# Designing a minibinder against serine O-acetyltransferase

Our target was serine O-acetyltransferase from Alteromonas.

Target sequence: MIIQHVNRVYNGCVIGVNADFGEGFVIMHPIGVVINSKVKGGINITLESGVVMGDEKGMSPSLGSHIFIGAGAKVFGPITVGDNVKVGANAVVVKDVESNKTALGIPAKSK

Starting binder sequence: SSDDMYDDLEEFQKTPEGARLAPAVRAAKRAAEQAGEENEELEEALDRALTRLLSAFFEWRRRNQ

Co-folded model of the target and the binder:
């Protein structure tokens, strides 16, 4: 709770107060990062700068573990991002990403 | 609902409004990929172009509900 508030003020990012991530959550370059309060994730999730995770019609993404989200990527809606996923820089993820895949493009496709 | 957003984003990029905004995103993405992480100006330009496309997309989507 207090850590999320400090991150908003000092690191130039906005993380919703109820966003819930496991151990090893890292924001490499926090400027421009916006995370909706309903987002939940597992362990070892790394975000680059400018990553946005938002809701669609009141529902937000659910993330697994061991995920890297490249700079400027946008992740929206009631989707599931599996384990060991890499999201490319500036990809726009708006549908489920299976575990062990890389999501690229606008809209993002898994490969 | 998430499948709908994927299809909607593809469709939006084919509308006159989306077709006007998407080329700048593609060009900036290509430039940023060539430069890699070294060029913050190119990454910022890409983020601005992408933000414009997505802002227009969400507004368009709202009008069509």
């Amino acid at each position: 709770m207090i850590i999320q508030h400090v991150n908003r003020v000092y690191n130039g990012c906005v993380i919703g107060v109820n966003a819930d991530f496991g151990e090893g959550f890292v924001i490499m370059h926090p400027i421009g990062v916006v995370i909706n309060s309903k987002v939940k994730g597992g362990i070892n999730i790394t975000l680059e700068s400018g990553v946005v995770m938002g809701d669609e019609k009141g529902m937000s993404p659910s993330l697994g573990s061991h995920i890297f989200i490249g700079a400027g990527a946008k992740v929206f809606g009631p989707i599931t991002v599996g384990d060991n996923v890499k999201v490319g820089a500036n990809a726009v993820v708006v549908k489920d990403v299976e575990s062990n895949k890389t999501a690229l493009g606008i809209p993002a496709k898994s490969k | 609902s998430s499948d709908d957003m994927y299809d909607d984003l593809e469709e939006f990029q084919k509308t006159p409004e989306g077709a006007r905004l998407a080329p700048a995103v593609r060009a900036a993405k290509r430039a940023a990929e060539q430069a890699g992480e070294e060029n913050e100006e190119l990454e910022e330009a890409l983020d601005r172009a992408l933000t414009r496309l997505l802002s227009a997309f969400f507004e368009w989507r709202r009008r069509n509900q």

Every structure and every verdict on binding here came from prediction, and none from measurement.

## 1. M5E+L54Q

In the first step, variant M5E+L54Q behaved as a severely compromised binder in the prediction, with no reliable placement on the target. The binder's M5, in helix 1, had rested against target E56 and V94, and its L54, in helix 3, against target K74 and V92. A glutamate near E56 would invite repulsion, and glutamine would make a greasy contact polar. Either could have hurt. The starting design remained the incumbent, our best so far.

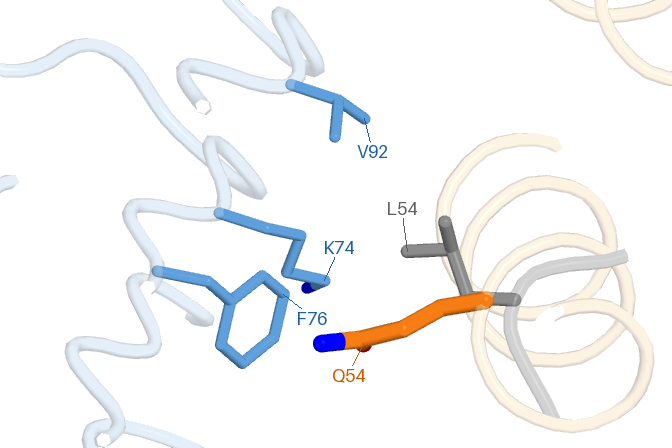
L54Q, overlaid on the earlier pose near target K74, F76 and V92, with the old side chain gray, the new one orange and target residues blue. Only one of the repeated predictions is pictured each time, with dashes for its possible hydrogen bonds; the text goes by what most predictions agree on, which may be fewer bonds.

## 2. Y6E+E10T+Q13E+L54P

With Y6E+E10T+Q13E+L54P on the binder, predicted affinity fell steeply, and the complex could not be modelled with confidence. In helix 1, Y6 had lain across target V94, K95, P107 and K109, E10 had touched target P107, and Q13 had hydrogen-bonded to the backbone of target I106. All were changed at once, while proline, a helix breaker, entered helix 3. With so many suspects, we cannot single one out. The incumbent stayed.

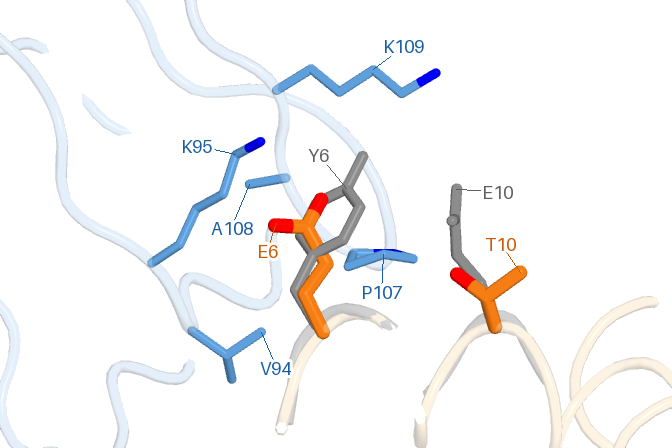
Y6E and E10T, overlaid on the earlier pose near target V94, K95, P107 and K109.

## 3. M5I+E43V+L46V+L50Y

Variant M5I+E43V+L46V+L50Y, modelled against the target, gave a large loss in predicted affinity and no dependable pose. Look at the binder's helix 3: E43 had grazed target N90, L46 had leaned on it, and L50 had sat among target K74, N90 and V92. Tyrosine may have been too bulky there, although the shorter valines, or the branched isoleucine at position 5, could also have contributed. Nothing was carried forward.

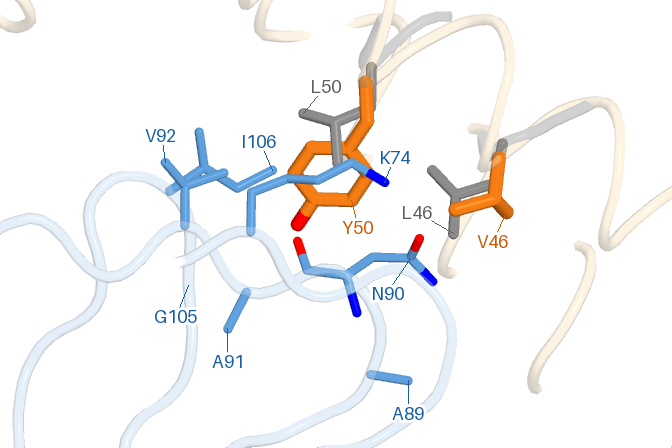
L50Y and L46V, overlaid on the earlier pose near target K74, N90, V92 and I106.

## 4. E10A+F58L

Following E10A+F58L, the modelled complex showed badly impaired binding, and the binder's position became uncertain. Both mutations made a contacting side chain smaller. Alanine would offer target P107 less surface than E10 had, and leucine could not reproduce the ring that binder F58 had set against target F76. That aromatic pairing may have been an anchor, but this step did not isolate it. We kept the incumbent.

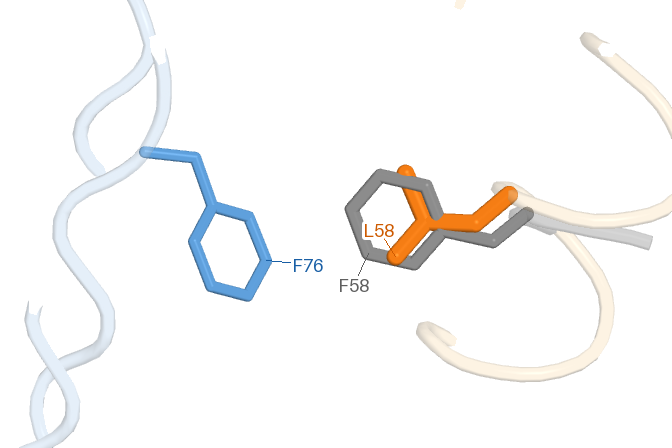
F58L beside target F76.

## 5. Q13M+T51M

Variant Q13M+T51M was predicted to behave as an improved binder, and became the incumbent. At binder position 13, a hydrogen bond to the backbone of target I106 gave way to nonpolar contact with that residue. At position 51, threonine had made no lasting contact, whereas methionine reached target K74. Remember that lysine has a long hydrocarbon stem, which a flexible, greasy neighbor can cover.

Binder F58 also picked up target E56, while L9 lost target V92 and L50 lost target N90. The added packing presumably outweighed those losses, though we cannot divide the credit between the methionines.

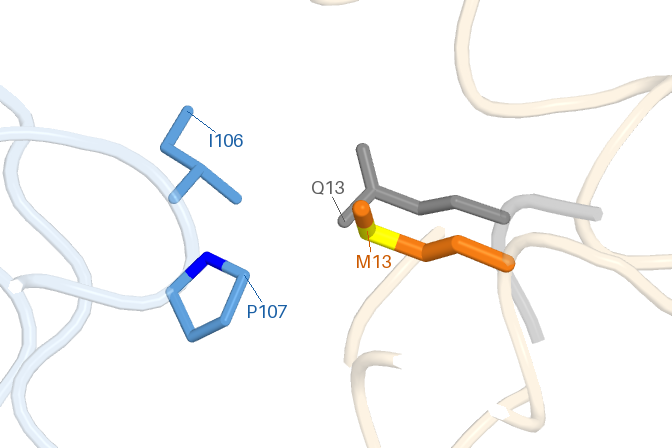
Q13M beside target I106 and P107.

## 6. K29Q+E43N+L50E+R61Y

With K29Q+E43N+L50E+R61Y on the binder, computed affinity dropped far below the incumbent's, and no trustworthy pose emerged. Binder K29 and E43 had contributed little direct contact. But L50E put a charge where leucine had met target K74 and V92, and R61Y removed the partner of a salt bridge with target E56. Relieving the arginine's closeness to the like-charged target K57 was apparently no compensation. The variant was dropped.

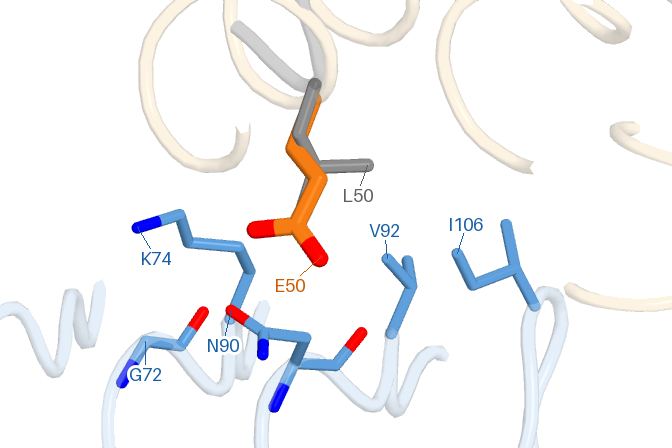
L50E, overlaid on the earlier pose near target K74, N90, V92 and I106.

## 7. D3E+Y6Q+M13F+F58E

Variant D3E+Y6Q+M13F+F58E, assessed against the target, gave a heavy loss in predicted affinity and was set aside. Binder position 3 stayed clear of the target, and F13 met target I106 as methionine had. Q6 retained target V94 and K95 but let go of P107 and K109, the latter now forming a salt bridge with binder E10.

Now consider binder position 58. Phenylalanine had touched target E56 and F76, and glutamate held neither. Swapping a ring for an acid beside another acid is a plausible cause, though it was not tested alone.

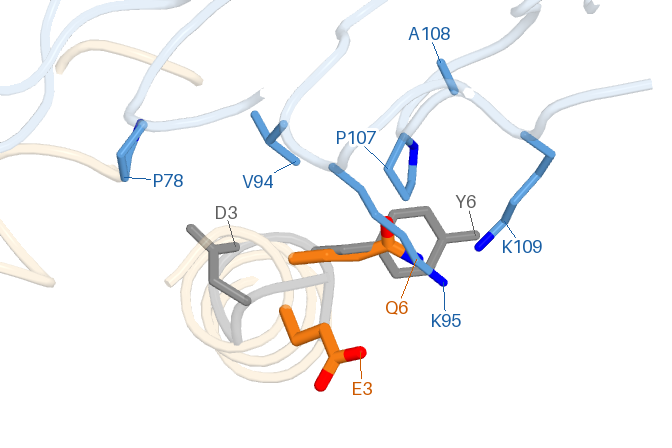
Y6Q and D3E near target V94, K95, P107 and K109.

## 8. M5R+Y6Q

Following M5R+Y6Q, the modelled complex showed improved binding, and this variant took over as incumbent. Methionine had simply lain against target E56 and V94. Arginine formed a salt bridge with E56, ran alongside target P78 and V94, and hydrogen-bonded to the V94 backbone. Its long stem and charged tip seem well matched to that mixed surface.

Binder Q6 touched target K95 and P107 and hydrogen-bonded to the backbone of A108. Elsewhere, binder D3 and E10 formed salt bridges with target K95 and K109, respectively, and binder K29 reached target I106, though L50 lost target V92. Notice that Y6Q also appeared in the previous step: a mutation's company matters, and the gain belongs to the pair.

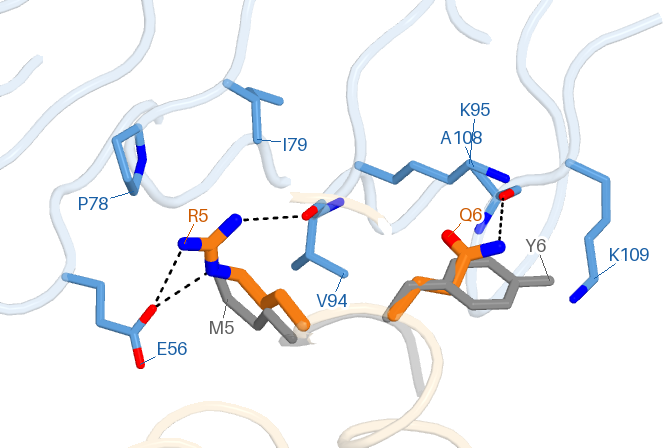
M5R and Y6Q near target E56, P78, V94, K95 and A108.

## 9. A22M+L50Q

Variant A22M+L50Q behaved, in the prediction, as roughly the incumbent's equal and did not replace it. Binder position 22, in helix 2, stayed off the interface. At position 50, leucine had been touching target K74 and I106. Glutamine kept against K74 and hydrogen-bonded both to it and to the backbone of target N90. Binder L9, M13 and M51 also gained contact with target V94, P107 and F76, respectively. The new bonds may only have repaid the cost of taking an amide out of water.

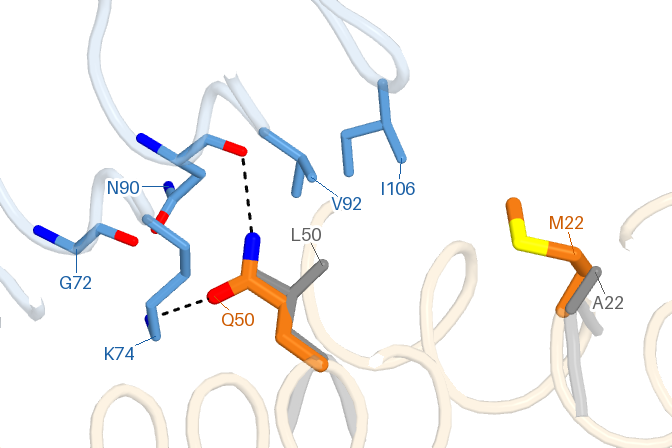
L50Q and A22M, with target K74, N90, V92 and I106.

## 10. K29L+A32Q+E38G+L46V

With K29L+A32Q+E38G+L46V on the binder, predicted affinity increased, giving us a new incumbent. The changes converged on target N90. In helix 2, position 29 moved from target I106 to N90 on becoming leucine, and Q32 made a hydrogen bond to N90 that alanine could not. V46 preserved its predecessor's contact with N90, and binder L50 regained its own.

Binder E43 also hydrogen-bonded to target S49, while G38, in a loop, remained away from the target. Surrounding the asparagine with close packing and a polar partner probably helped, but no single mutation can claim the gain.

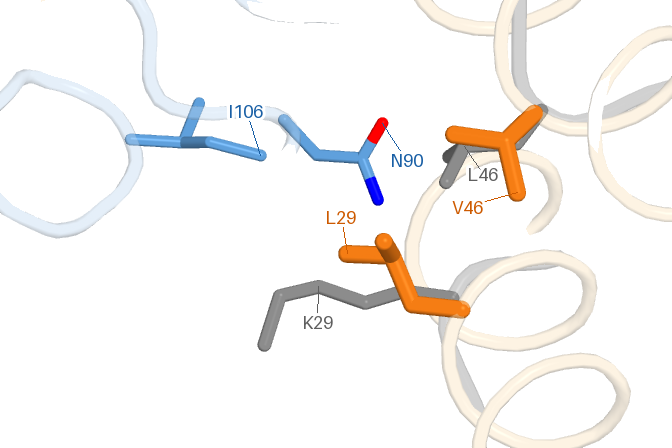
K29L and L46V beside target N90 and I106.

## 11. E10N+L29F+L50F+L54F

Variant E10N+L29F+L50F+L54F, modelled against the target, gave a large predicted loss in affinity, with no credible docking. The binder's leucines had fitted against target N90, K74, F76 and V92, and rigid rings in their place may have overcrowded that surface. Asparagine at position 10 also lacked the charge for the salt bridge to target K109. The incumbent held.

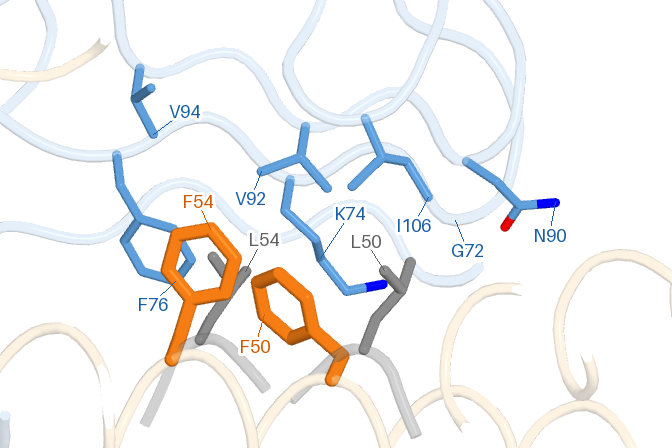
L50F and L54F, overlaid on the earlier pose near target K74, F76, N90 and V92.

## 12. M13F+M51E+L54I+F58L

Following M13F+M51E+L54I+F58L, the predicted complex showed greatly impaired binding, so the incumbent stood. Binder F13 sat more firmly on target I106, I54 kept leucine's partners, and S2 gained contact with target D96. However, binder E51 lost target K74 despite their opposite charges, L58 lost target F76, and E43 lost its bond to target S49. Weakened packing along helix 3 is a reasonable reading, and it echoes the earlier variants lacking F58.

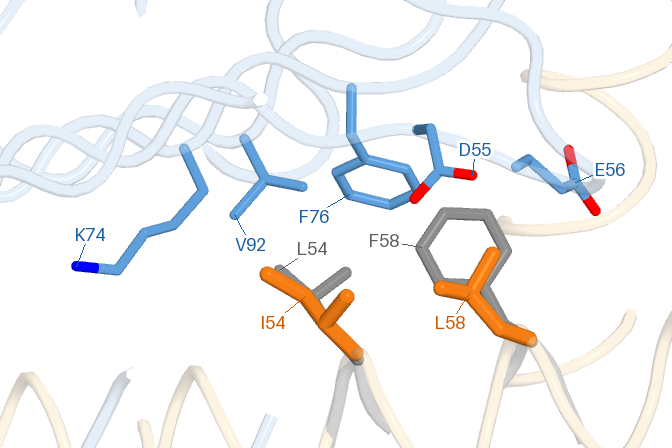
L54I and F58L near target E56, K74, F76 and V92.

## 13. D3L+E10N+L29N+Q32F

Variant D3L+E10N+L29N+Q32F was predicted to behave as a compromised binder and was not kept. Binder L3 and N10 still touched target K95 and P107, but the salt bridges to K95 and K109 were gone. N29 offered target N90 a hydrogen bond in place of packing, while F32 gave up its predecessor's bond and only brushed target A89 and N90. Binder S2 also lost its backbone bond to target D96. Touching the same residues, it seems, could not replace pairing their charges.

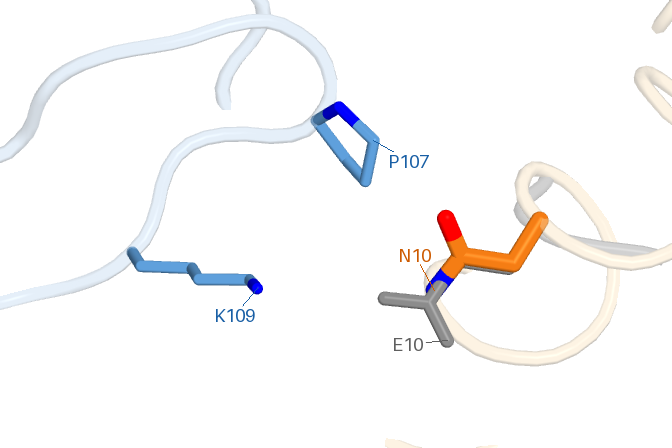
E10N beside target P107 and K109.

## 14. R5M+Q6Y+L29M+V46I

With R5M+Q6Y+L29M+V46I on the binder, predicted affinity decreased, and the incumbent remained. This step restored the original residues at positions 5 and 6. Tyrosine recovered its broad footprint, but methionine could supply neither the salt bridge to target E56 nor the bond to the V94 backbone. Binder M29 and I46 both still met target N90. Even so, binder S2, E10 and Q32 lost their polar links to target D96, K109 and N90, and R61 again lay near the like-charged target K57. Losing that polar network probably accounted for the decline.

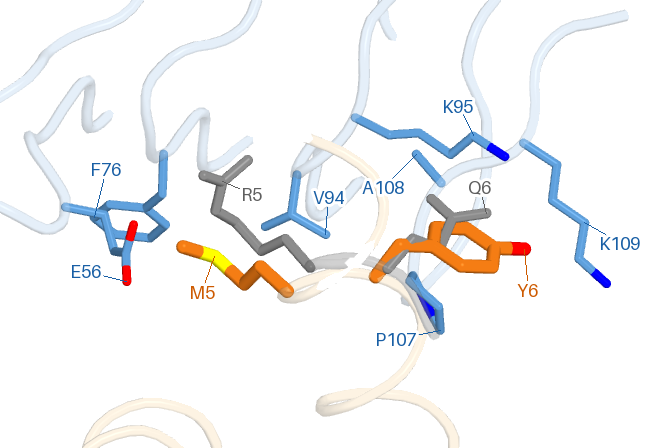
Q6Y and R5M near target E56, V94, K95, P107 and K109.

## 15. D3E+E37R

Variant D3E+E37R, assessed against the target, gave essentially no change in predicted affinity, leaving the incumbent in place. Glutamate at binder position 3 preserved the salt bridge to target K95, suggesting that either acid could serve. Binder position 37 lay in a loop with no persistent target contact, before or after its charge was reversed.

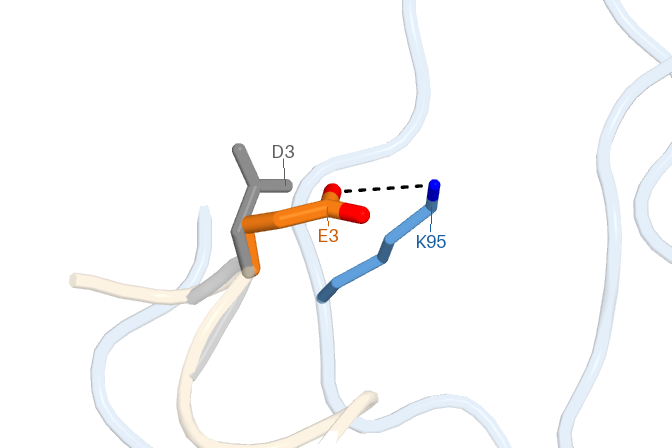
D3E beside target K95.

## 16. E43M+L50Q

Following E43M+L50Q, the modelled complex showed about the same binding, and the incumbent was retained. Binder M43 gave up the hydrogen bond to target S49 and only skimmed S49 and I31. Q50 again lay against target K74, hydrogen-bonding to it and to the N90 backbone. Seeing L50Q in another even result suggests that this site accepted a neutral amide, and that the S49 bond was dispensable, at least in this combination.

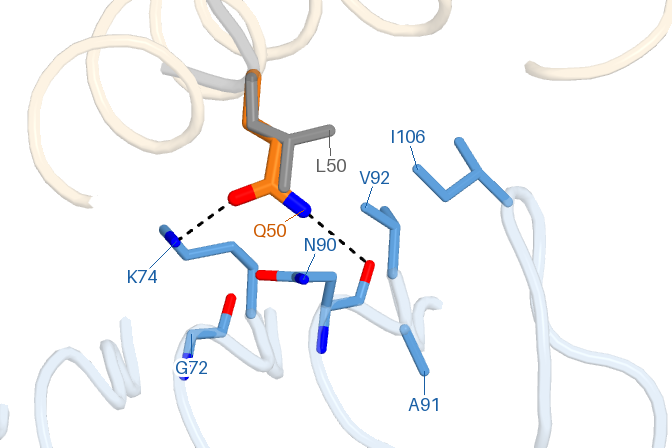
L50Q near target K74, N90, V92 and I106.

## 17. R5E+V46L+D47E+L54I

Variant R5E+V46L+D47E+L54I behaved as a much weaker binder in the prediction and was discarded. The helix 3 mutations kept their partners: L46 met target N90, E47 held the salt bridge to target K74, and I54 touched target K74, F76 and V92. Binder E5, however, lost all of arginine's interactions and merely grazed target K95, while neighboring S2 and Q6 shed contacts too. Reversing the charge that faced target E56 is the likeliest explanation, although a subtler cost from L54I cannot be excluded.

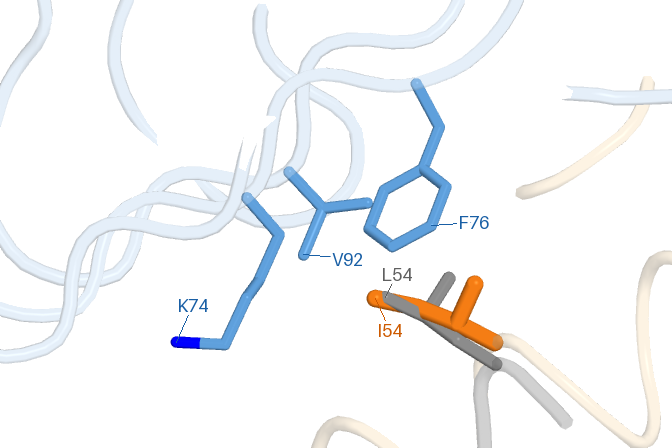
L54I beside target K74, F76 and V92.

## 18. Q6P+F58N

With Q6P+F58N on the binder, predicted affinity fell sharply, and no convincing complex formed in the model. Proline may have distorted helix 1 where Q6 had touched target K95 and P107. Asparagine, meanwhile, removed the ring that had met target E56 and F76. The incumbent was unchanged.

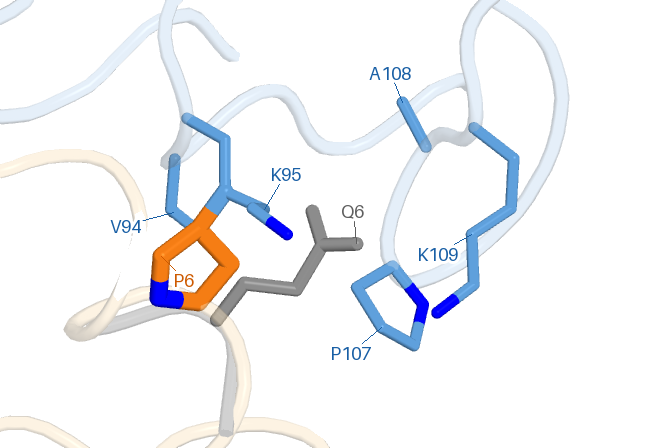
Q6P near target V94, K95, P107 and K109.

## What the target wanted

The best design was the one from step 10, carrying M5R+Y6Q+Q13M+K29L+A32Q+E38G+L46V+T51M. It was predicted to bind far better than the start, with a confidently modelled interface.

Final binder sequence: SSDDRQDDLEEFMKTPEGARLAPAVRAALRAQEQAGEGNEELEEAVDRALMRLLSAFFEWRRRNQ

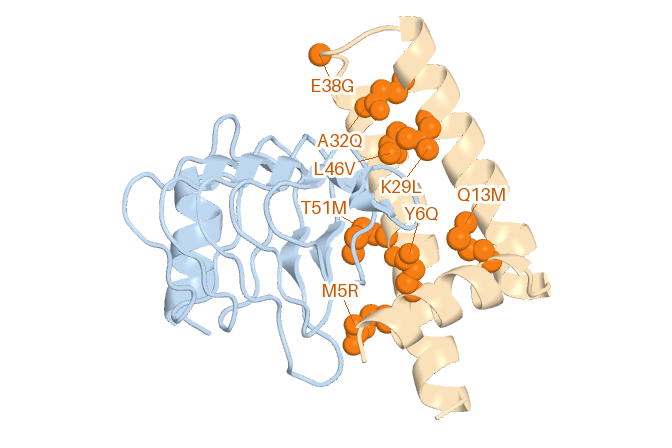
The whole final complex, with the target pale blue, the binder pale orange and side chains that differ from the start as orange spheres.

So what did the predictions favor? On binder helix 1, they favored arginine at 5, reaching target E56 and V94, together with glutamine at 6 against target K95 and P107. Acids at 3 and 10 complemented target K95 and K109. Around target N90, they favored modest aliphatic side chains at binder positions 29 and 46, with a hydrogen-bonding glutamine at 32.

On helix 3, they favored nonpolar cover for target K74, F76 and V92: leucine at 54, phenylalanine at 58, methionine at 51, which arrived with methionine at 13, and leucine or glutamine at 50. Binder D47 and R61 added salt bridges to target K74 and E56.

The predictions disfavored variants with an acid at binder position 5, an aromatic ring or acid at 50, proline in a contacting helix, or any tested replacement of E10, L54 or F58. Since those mutations always came with others, treat each as a warning whose individual cost is unknown.